# Reviewing nanobody replacements against a PqqD family chaperone

The nanobody covers a surface formed by the strands and connecting loops of a lasso peptide biosynthesis PqqD family chaperone from Micromonosporaceae, together with a neighbouring helical patch. This surface mixes aromatic and aliphatic side chains with polar groups and exposed backbone. All structures and binding outcomes here are computed from modelled interfaces, and none is measured.

Target sequence: MTLRLHDDIVLNETEYGAVLLNQRRGTYWQLNPTGTAIIKAMLENDDVEATAKVLAERFDVDFERACQDVRSLVAEMQAAGAFR

Starting nanobody: QVQLVESGGGSVQAGGSLRLSCVASGDTSGLNVYGWFRQAPGKEREGVAALISGFGVTYYADSVKGRFTVSLDNAKNTVYLQMNSLKPEDTALYYCAAARAEDNTPSDLSGLAYWGQGTQVTVSA

The two are predicted to dock like this:
């Protein structure tokens, strides 16, 4: 299964990280570099462990903590209507 | 506490231009979202343009794309809305709004924390 953004949401990369904007509802997320990496990787490959490995290497964090961060961010964004 | 004051409204004929200004004063540190909204008589308030993450992302309503430009002068704590090719349907009370967004947390453009009192724009045919 592929994780997909809601049809009304556009992702824009920035120098800091990224912004997601639901153009109809006006809901938005400002993502820092870690959040941006999580969401881009999860949209490409809905694989928590693969994403966490990238985070652990890139941001020098513990793998299990990275798994928790991936799951937590995706779950919070799901609850706020970011995905279909 | 942040105060926002709009100026630059007025009357103009269709096809004309106006530039709105919004000066932020008070505790402005950390403001990173700015928006322009408008409300025509008998209509709901609608979003017109926004700057999210400071200068990183701009948003424009479909009805104003290519005609309106939002910008920020950080040195003056002033947000601008350049309005070109104005149409009678752009007639409305225009509001400036601002907020502080937290990283990785959902926020709403309709619920920004600070709002101005509005400046009237009237476009005659």
């Amino acid at each position: 299964m592929t994780l997909r953004l809601h049809d009304d949401i556009v992702l824009n990369e920035t120098e800091y990280g990224a912004v997601l904007l639901n153009q109809r509802r006006g809901t938005y997320w400002q993502l820092n570099p870690t959040g941006t990496a999580i969401i881009k990787a999860m949209l490409e490959n809905d694989d928590v462990e693969a994403t966490a490995k990238v985070l652990a290497e890139r941001f020098d964090v513990d793998f299990e903590r990275a798994c928790q961060d991936v799951r937590s961010l995706v779950a919070e964004m799901q609850a706020a209507g970011a995905f279909r | 506490q942040v105060q926002l004051v709009e100026s630059g409204g007025g009357s103009v004929q269709a096809g004309g231009s106006l530039r709105l200004s919004c000066v932020a004063s008070g505790d402005t540190s950390g403001l990173n979202v700015y928006g322009w909204f408008r409300q025509a008589p008998g209509k709901e308030r609608e979003g017109v343009a926004a700057l999210i993450s400071g200068f990183g992302v701009t948003y424009y309503a479909d009805s104003v794309k290519g005609r309106f430009t939002v910008s920020l002068d950080n040195a003056k704590n002033t947000v601008y809305l350049q309005m070109n090719s104005l149409k009678p349907e752009d007639t409305a009370l225009y509001y400036c709004a601002a907020a502080r967004a937290e990283d990785n947390t959902p926020s709403d453009l309709s619920g920004l924390a600070y709002w101005g009192q509005g400046t009237q724009v009237t476009v005659s045919a």

Numbering is sequential along each chain, with no antibody scheme applied. Every replacement is on the binder, and each round is compared with the template, the best design so far.

## Round 1: Ala33, Gly53 and Asp106

Introducing alanine in place of Val33, glycine in place of Ser53 and aspartate in place of Pro106 is predicted to lower binding sharply. In the template, Val33 in CDR1 rests on target Tyr28, Ser53 in CDR2 hydrogen-bonds to target Gln30, and Pro106 in CDR3 lies against target Trp29 and Ala80. The variant has no reliable pose. Trimming two side chains and bringing charge to a nonpolar patch could each contribute.

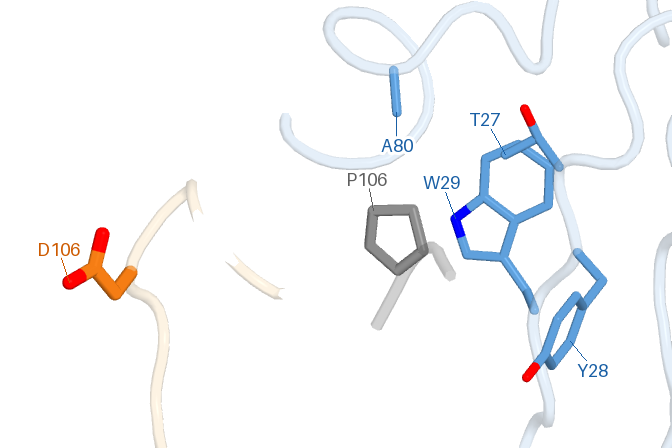
Aspartate in place of Pro106, overlaid on the template's pose near target Trp29 and Ala80, with the old side chain gray, the new one orange and target residues blue. Dashes in these pictures mark polar contacts in a single prediction; the description keeps to bonds found in a majority of the models.

## Round 2: Leu103

The change to leucine in place of Asp103 hurts predicted binding badly. This CDR3 aspartate hydrogen-bonds to target Tyr16 and Gln30 and sits against target Tyr16 and Asn32. The variant cannot be placed with confidence. A leucine side chain cannot form those bonds, on which this particular template may depend.

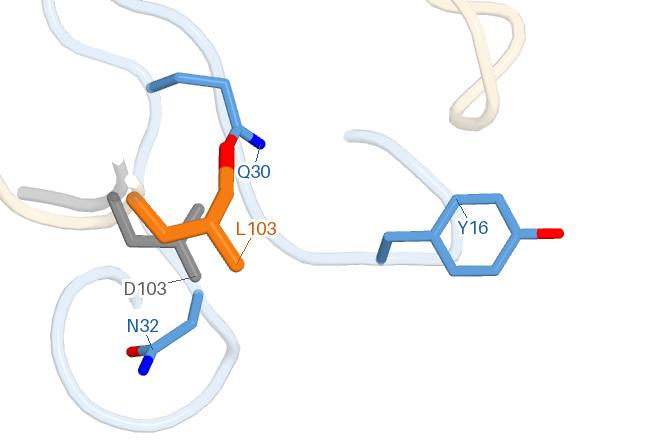
Leucine in place of Asp103, with target Tyr16, Gln30 and Asn32.

## Round 3: Asn59, Arg101 and Arg103

When asparagine is introduced in place of Tyr59, and arginine in place of both Ala101 and Asp103, the modelled complex is much weaker. Tyr59 in CDR2 normally covers target Leu21, while Ala101 in CDR3 meets target Tyr28. No dependable pose emerges. Lost nonpolar cover, crowding and the charge reversal at 103 are all possible causes.

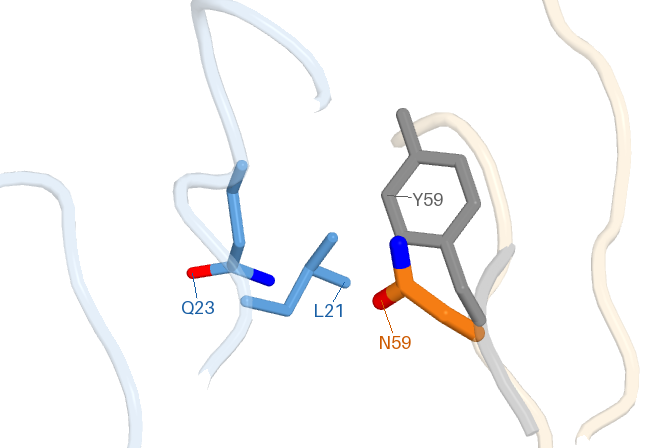
Asparagine in place of Tyr59, overlaid on the template's pose near target Leu21 and Gln23.

## Round 4: Pro33, Thr57 and Tyr104

Introducing proline in place of Val33, threonine in place of Val57 and tyrosine in place of Asn104 is expected to lower binding greatly. Val57 in CDR2 contacts target Asn12 and Val19. Asn104 in CDR3 pairs its backbone with target Gln30, leans on target Leu31 and hydrogen-bonds to both the backbone and side chain of target Asn32. The variant's placement is uncertain. Tyrosine probably cannot reproduce that network, though the other replacements may also matter.

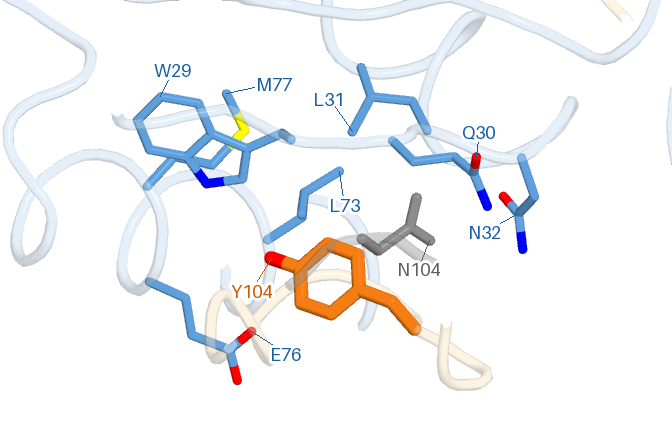
Tyrosine in place of Asn104, overlaid on the template's pose near target Gln30, Leu31 and Asn32.

## Round 5: Asn53, Asn59 and Phe104

The change to asparagine in place of both Ser53 and Tyr59, with phenylalanine in place of Asn104, hurts computed binding severely and leaves no trustworthy pose. Phenylalanine has no polar side-chain group to offer target Asn32. The template's contacts with target Gln30 and Leu21 are also at stake, so no single replacement can be blamed.

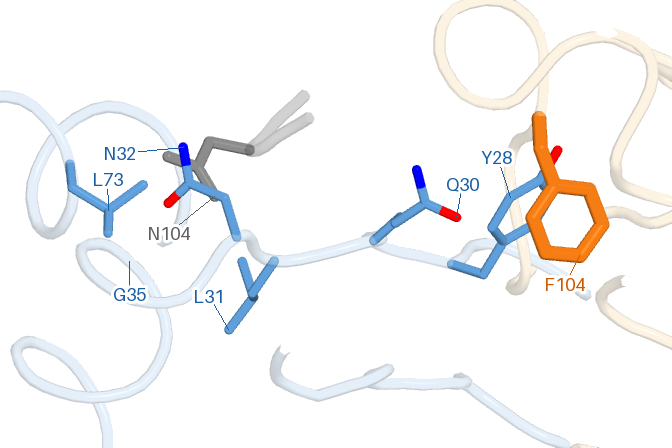
Phenylalanine in place of Asn104, overlaid on the template's pose near target Leu31, Asn32 and Leu73.

## Round 6: Asn108

When asparagine is introduced in place of Asp108, the predicted complex is far weaker. This CDR3 aspartate only grazes the target stretch from Arg25 to Tyr28, and the variant has no settled pose. Because the two side chains are similar in size, losing negative charge near target Arg25 is a plausible cause.

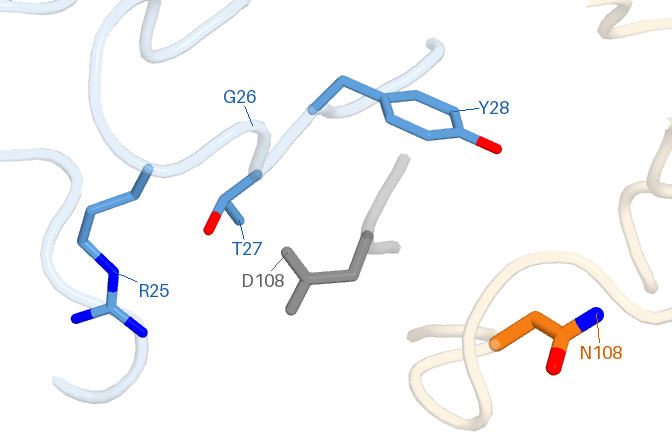
Asparagine in place of Asp108, overlaid on the template's pose near target Arg25 and Thr27.

## Round 7: Glu32, Asp104 and Leu108

Introducing glutamate in place of binder Asn32, aspartate in place of Asn104 and leucine in place of Asp108 is predicted to lower binding steeply. Binder Asn32, in CDR1, only brushes target Gln30. The variant is not reliably placed. Aspartate keeps the shape of Asn104 but lacks its side-chain hydrogen-bond donor, and leucine removes the charge at 108. These effects cannot be separated.

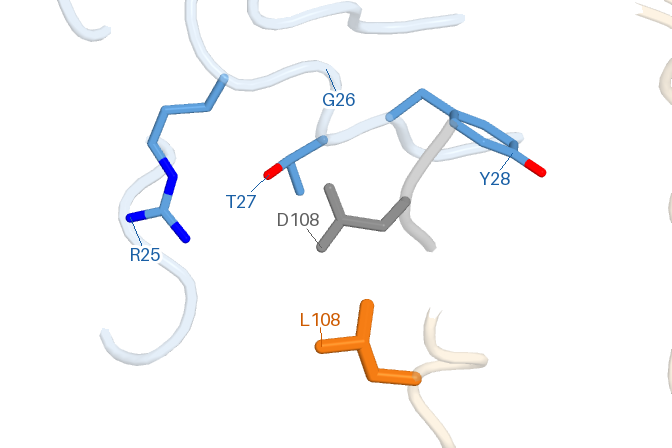
Leucine in place of Asp108, overlaid on the template's pose near target Arg25 and Thr27.

## Round 8: Pro105

The change to proline in place of Thr105 hurts modelled binding heavily, and no firm pose results. Thr105 has only glancing contact with target Tyr28, Trp29 and Gln30. However, it lies between binder Asn104 and Ser107, which both pair with the target's backbone, so proline may distort this stretch of CDR3.

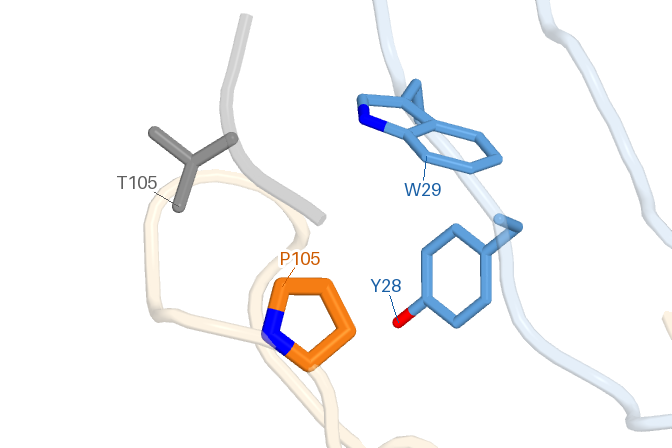
Proline in place of Thr105, overlaid on the template's pose near target Tyr28 and Trp29.

## Round 9: Tyr32

When tyrosine is introduced in place of binder Asn32, the computed complex is much weaker. The asparagine scarcely reaches target Gln30 and the variant's pose is unreliable, so the contacts do not explain this loss.

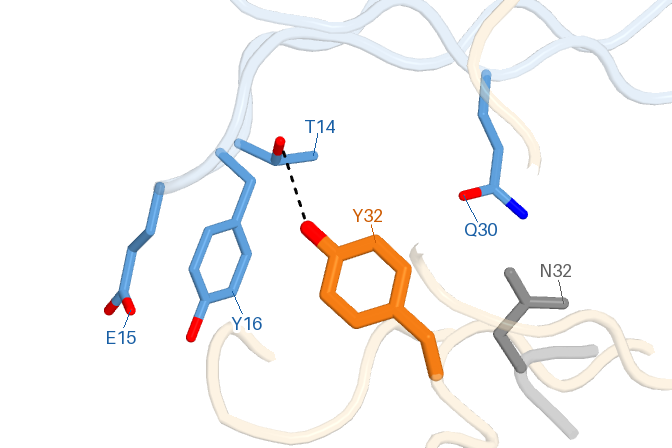
Tyrosine in place of binder Asn32, with target Thr14, Glu15, Tyr16 and Gln30.

## Round 10: Glu108

Introducing glutamate in place of Asp108 is predicted to raise binding. Where aspartate only skims the surface, glutamate hydrogen-bonds to target Thr27 and lies against it. The extra methylene appears to provide the necessary reach while preserving the charge. Glu108 is carried forward in the template.

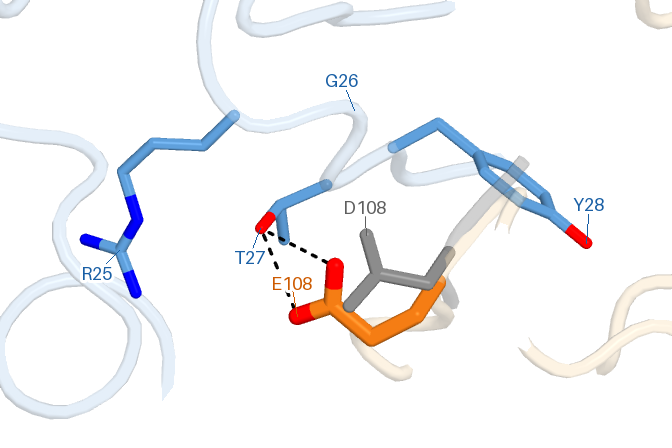
Glutamate in place of Asp108, with target Arg25, Gly26, Thr27 and Tyr28.

## Round 11: Thr33, Val103 and Tyr108

The change to threonine in place of Val33, valine in place of Asp103 and tyrosine in place of Glu108 greatly hurts expected binding. It puts a hydroxyl beside target Tyr28 and removes the carboxylates that bond to target Tyr16, Gln30 and Thr27. With no credible pose for the variant, any of the three could be responsible.

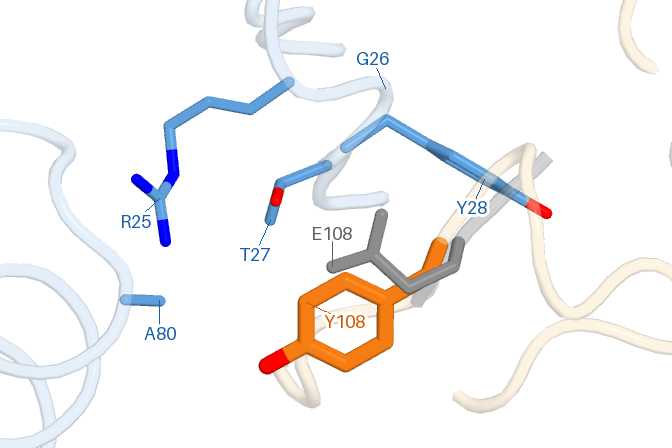
Tyrosine in place of Glu108, with target Arg25, Thr27 and Ala80.

## Round 12: Phe107

When phenylalanine is introduced in place of Ser107, the predicted complex is far weaker. Like serine, it pairs its backbone with target Tyr28 and rests against that residue. Binder Phe55 in CDR2 even gains contact with target Val19, so the contacts leave the decline unexplained.

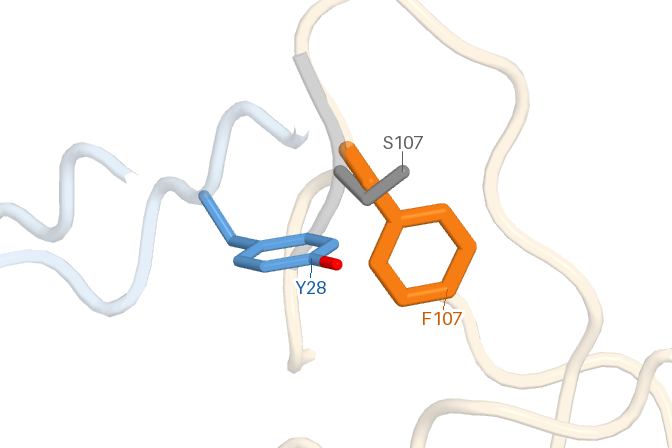
Phenylalanine in place of Ser107, with target Tyr28.

## Round 13: Phe52

Introducing phenylalanine in place of Ile52 is expected to raise binding. This CDR2 position keeps target Val19 and Tyr28 and exchanges target Leu21 for Gln30. Binder Phe55 now settles against target Gly17, Ala18 and Val19, while Asp103 loses its contact with target Tyr16 and its hydrogen bond to target Gln30. Broader aromatic packing seems to outweigh those polar losses. Phe52 joins the template.

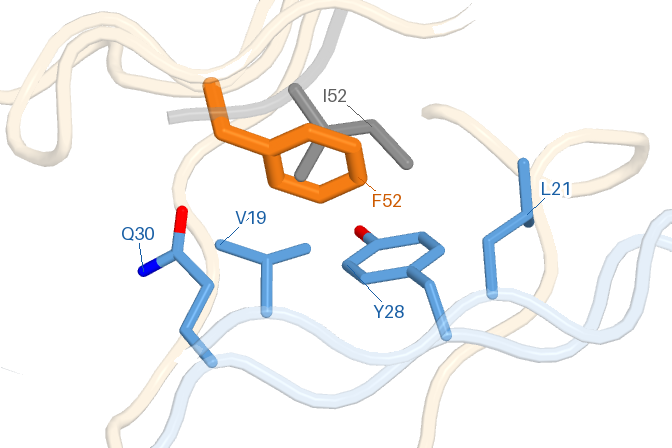
Phenylalanine in place of Ile52, with target Val19, Leu21, Tyr28 and Gln30.

## Round 14: Tyr107

The change to tyrosine in place of Ser107 hurts computed binding badly. Serine pairs with the backbone of target Tyr28, whereas the variant has no convincing pose. Together with round 12, this suggests that the loop in its present form accommodates a ring poorly here.

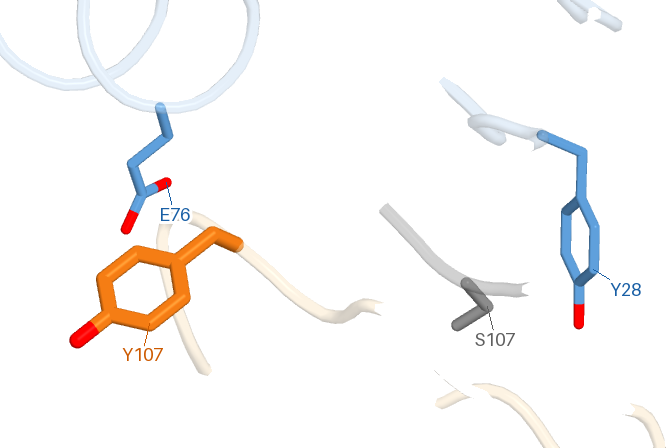
Tyrosine in place of Ser107, overlaid on the template's pose near target Tyr28 and Glu76.

## Round 15: Pro101, Leu103 and Tyr107

When proline is introduced in place of Ala101, leucine in place of Asp103 and tyrosine in place of Ser107, the modelled complex is tighter. Pro101 keeps alanine's contact with target Tyr28 but gives up target Gln30. Leu103 lies against target Gln30 and Asn32, where aspartate reaches only the latter. Tyr107 preserves serine's backbone pairing and packing with target Tyr28. All three enter the template.

Leu103 and Tyr107 each fare poorly alone in earlier templates, so context matters. Asp103 has already lost its hydrogen bonds by this round, which probably makes it cheaper to replace, and proline may shape the loop to accept tyrosine. The gain belongs to the combination.

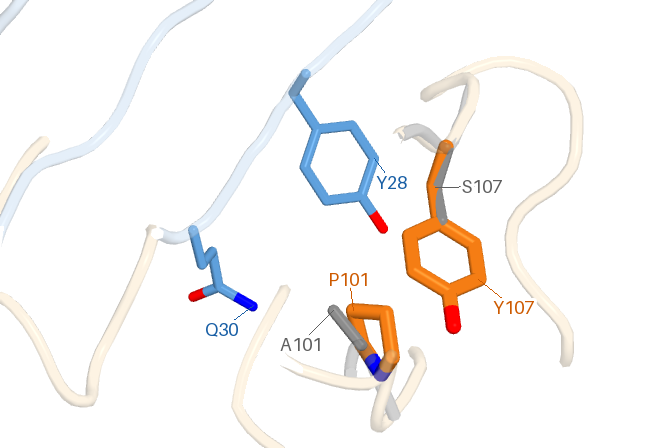
Tyrosine in place of Ser107 and proline in place of Ala101, with target Tyr28 and Gln30.

## Round 16: Gln104

Introducing glutamine in place of Asn104 is predicted to lower binding sharply, and the pose becomes uncertain. Glutamine retains the amide but holds it one carbon farther out, probably misaligning the hydrogen bonds to target Asn32.

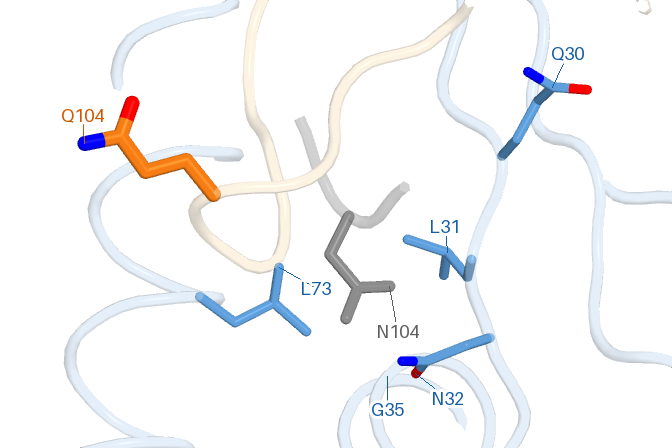
Glutamine in place of Asn104, overlaid on the template's pose near target Gln30, Leu31 and Asn32.

## Round 17: Thr104

The change to threonine in place of Asn104 hurts modelled binding severely, again without a reliable pose. A short, branched side chain with one hydroxyl seems unable to match the amide's bonds to target Asn32. The site appears to need both the length and the chemistry of asparagine.

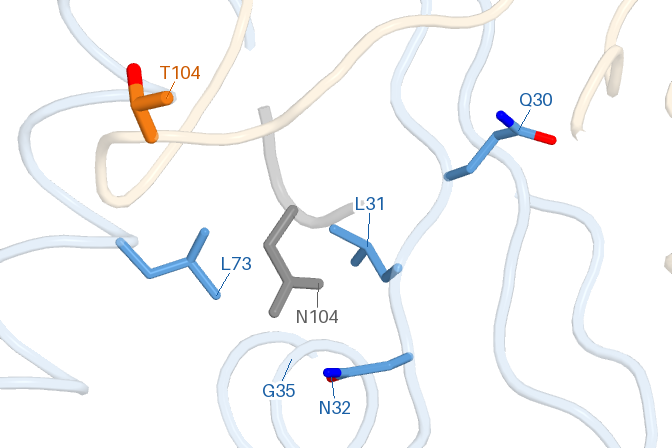
Threonine in place of Asn104, overlaid on the template's pose near target Gln30, Leu31 and Asn32.

## Round 18: Val103

When valine is introduced in place of Leu103, the predicted complex is essentially no different. Valine keeps the contact with target Asn32 and drops the one with target Gln30, which therefore seems to contribute little. The template retains leucine.

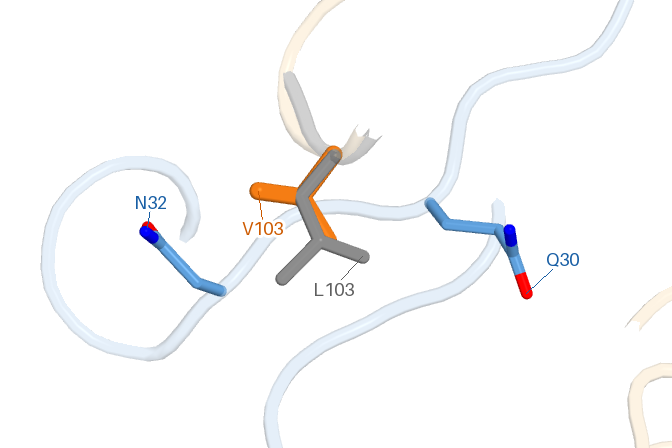
Valine in place of Leu103, with target Gln30 and Asn32.

## The resulting design

The best design is the round 15 template, which carries Phe52, Pro101, Leu103, Tyr107 and Glu108. Its predicted binding is far better than the starting nanobody's, and its interface is modelled with confidence.

Final nanobody: QVQLVESGGGSVQAGGSLRLSCVASGDTSGLNVYGWFRQAPGKEREGVAALFSGFGVTYYADSVKGRFTVSLDNAKNTVYLQMNSLKPEDTALYYCAAARPELNTPYELSGLAYWGQGTQVTVSA

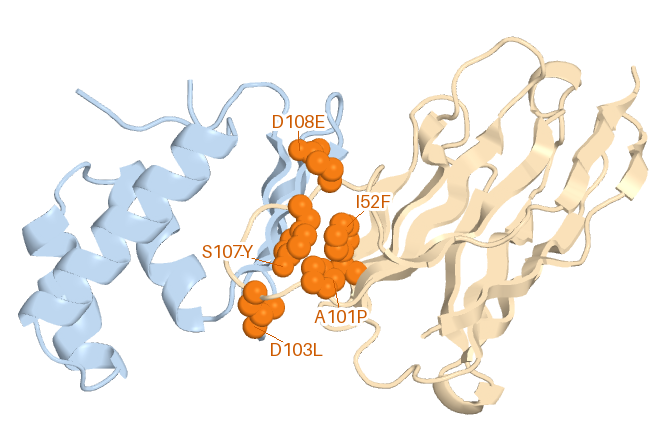
The whole final complex, with the target pale blue, the binder pale orange and side chains that differ from the start as orange spheres.

## What this target wants from a binder

The predictions favor a CDR3 that runs along the target's strand, with binder positions 104, 107 and 109 pairing backbones with target Gln30, Tyr28 and Gly26 respectively. Asparagine is preferred at 104, where it also bonds to target Asn32. Glutamate is preferred at 108, where it bonds to target Thr27 and, in the final model, forms a salt bridge with target Arg25.

They also favor nonpolar cover around this pairing. Target Tyr28 is surrounded by binder Val33, Phe52, Pro101, Tyr107, Leu109 and Leu112. Binder Phe52, Phe55 and Val57 cover target Val19, binder Tyr59 and Leu109 cover target Leu21, and binder Pro106 meets target Trp29, Glu76 and Ala80. Several of these positions are never tested alone, so their individual weight is uncertain. Position 103 accepts leucine or valine in the final setting.

The predictions argue against replacing Asn104, removing the charge at 108, or placing proline at 105 or tyrosine at binder position 32. They also discourage removing Asp103 while it still makes its hydrogen bonds. A ring at 107 is favored only as tyrosine alongside Pro101 and Leu103, so those three are best carried together.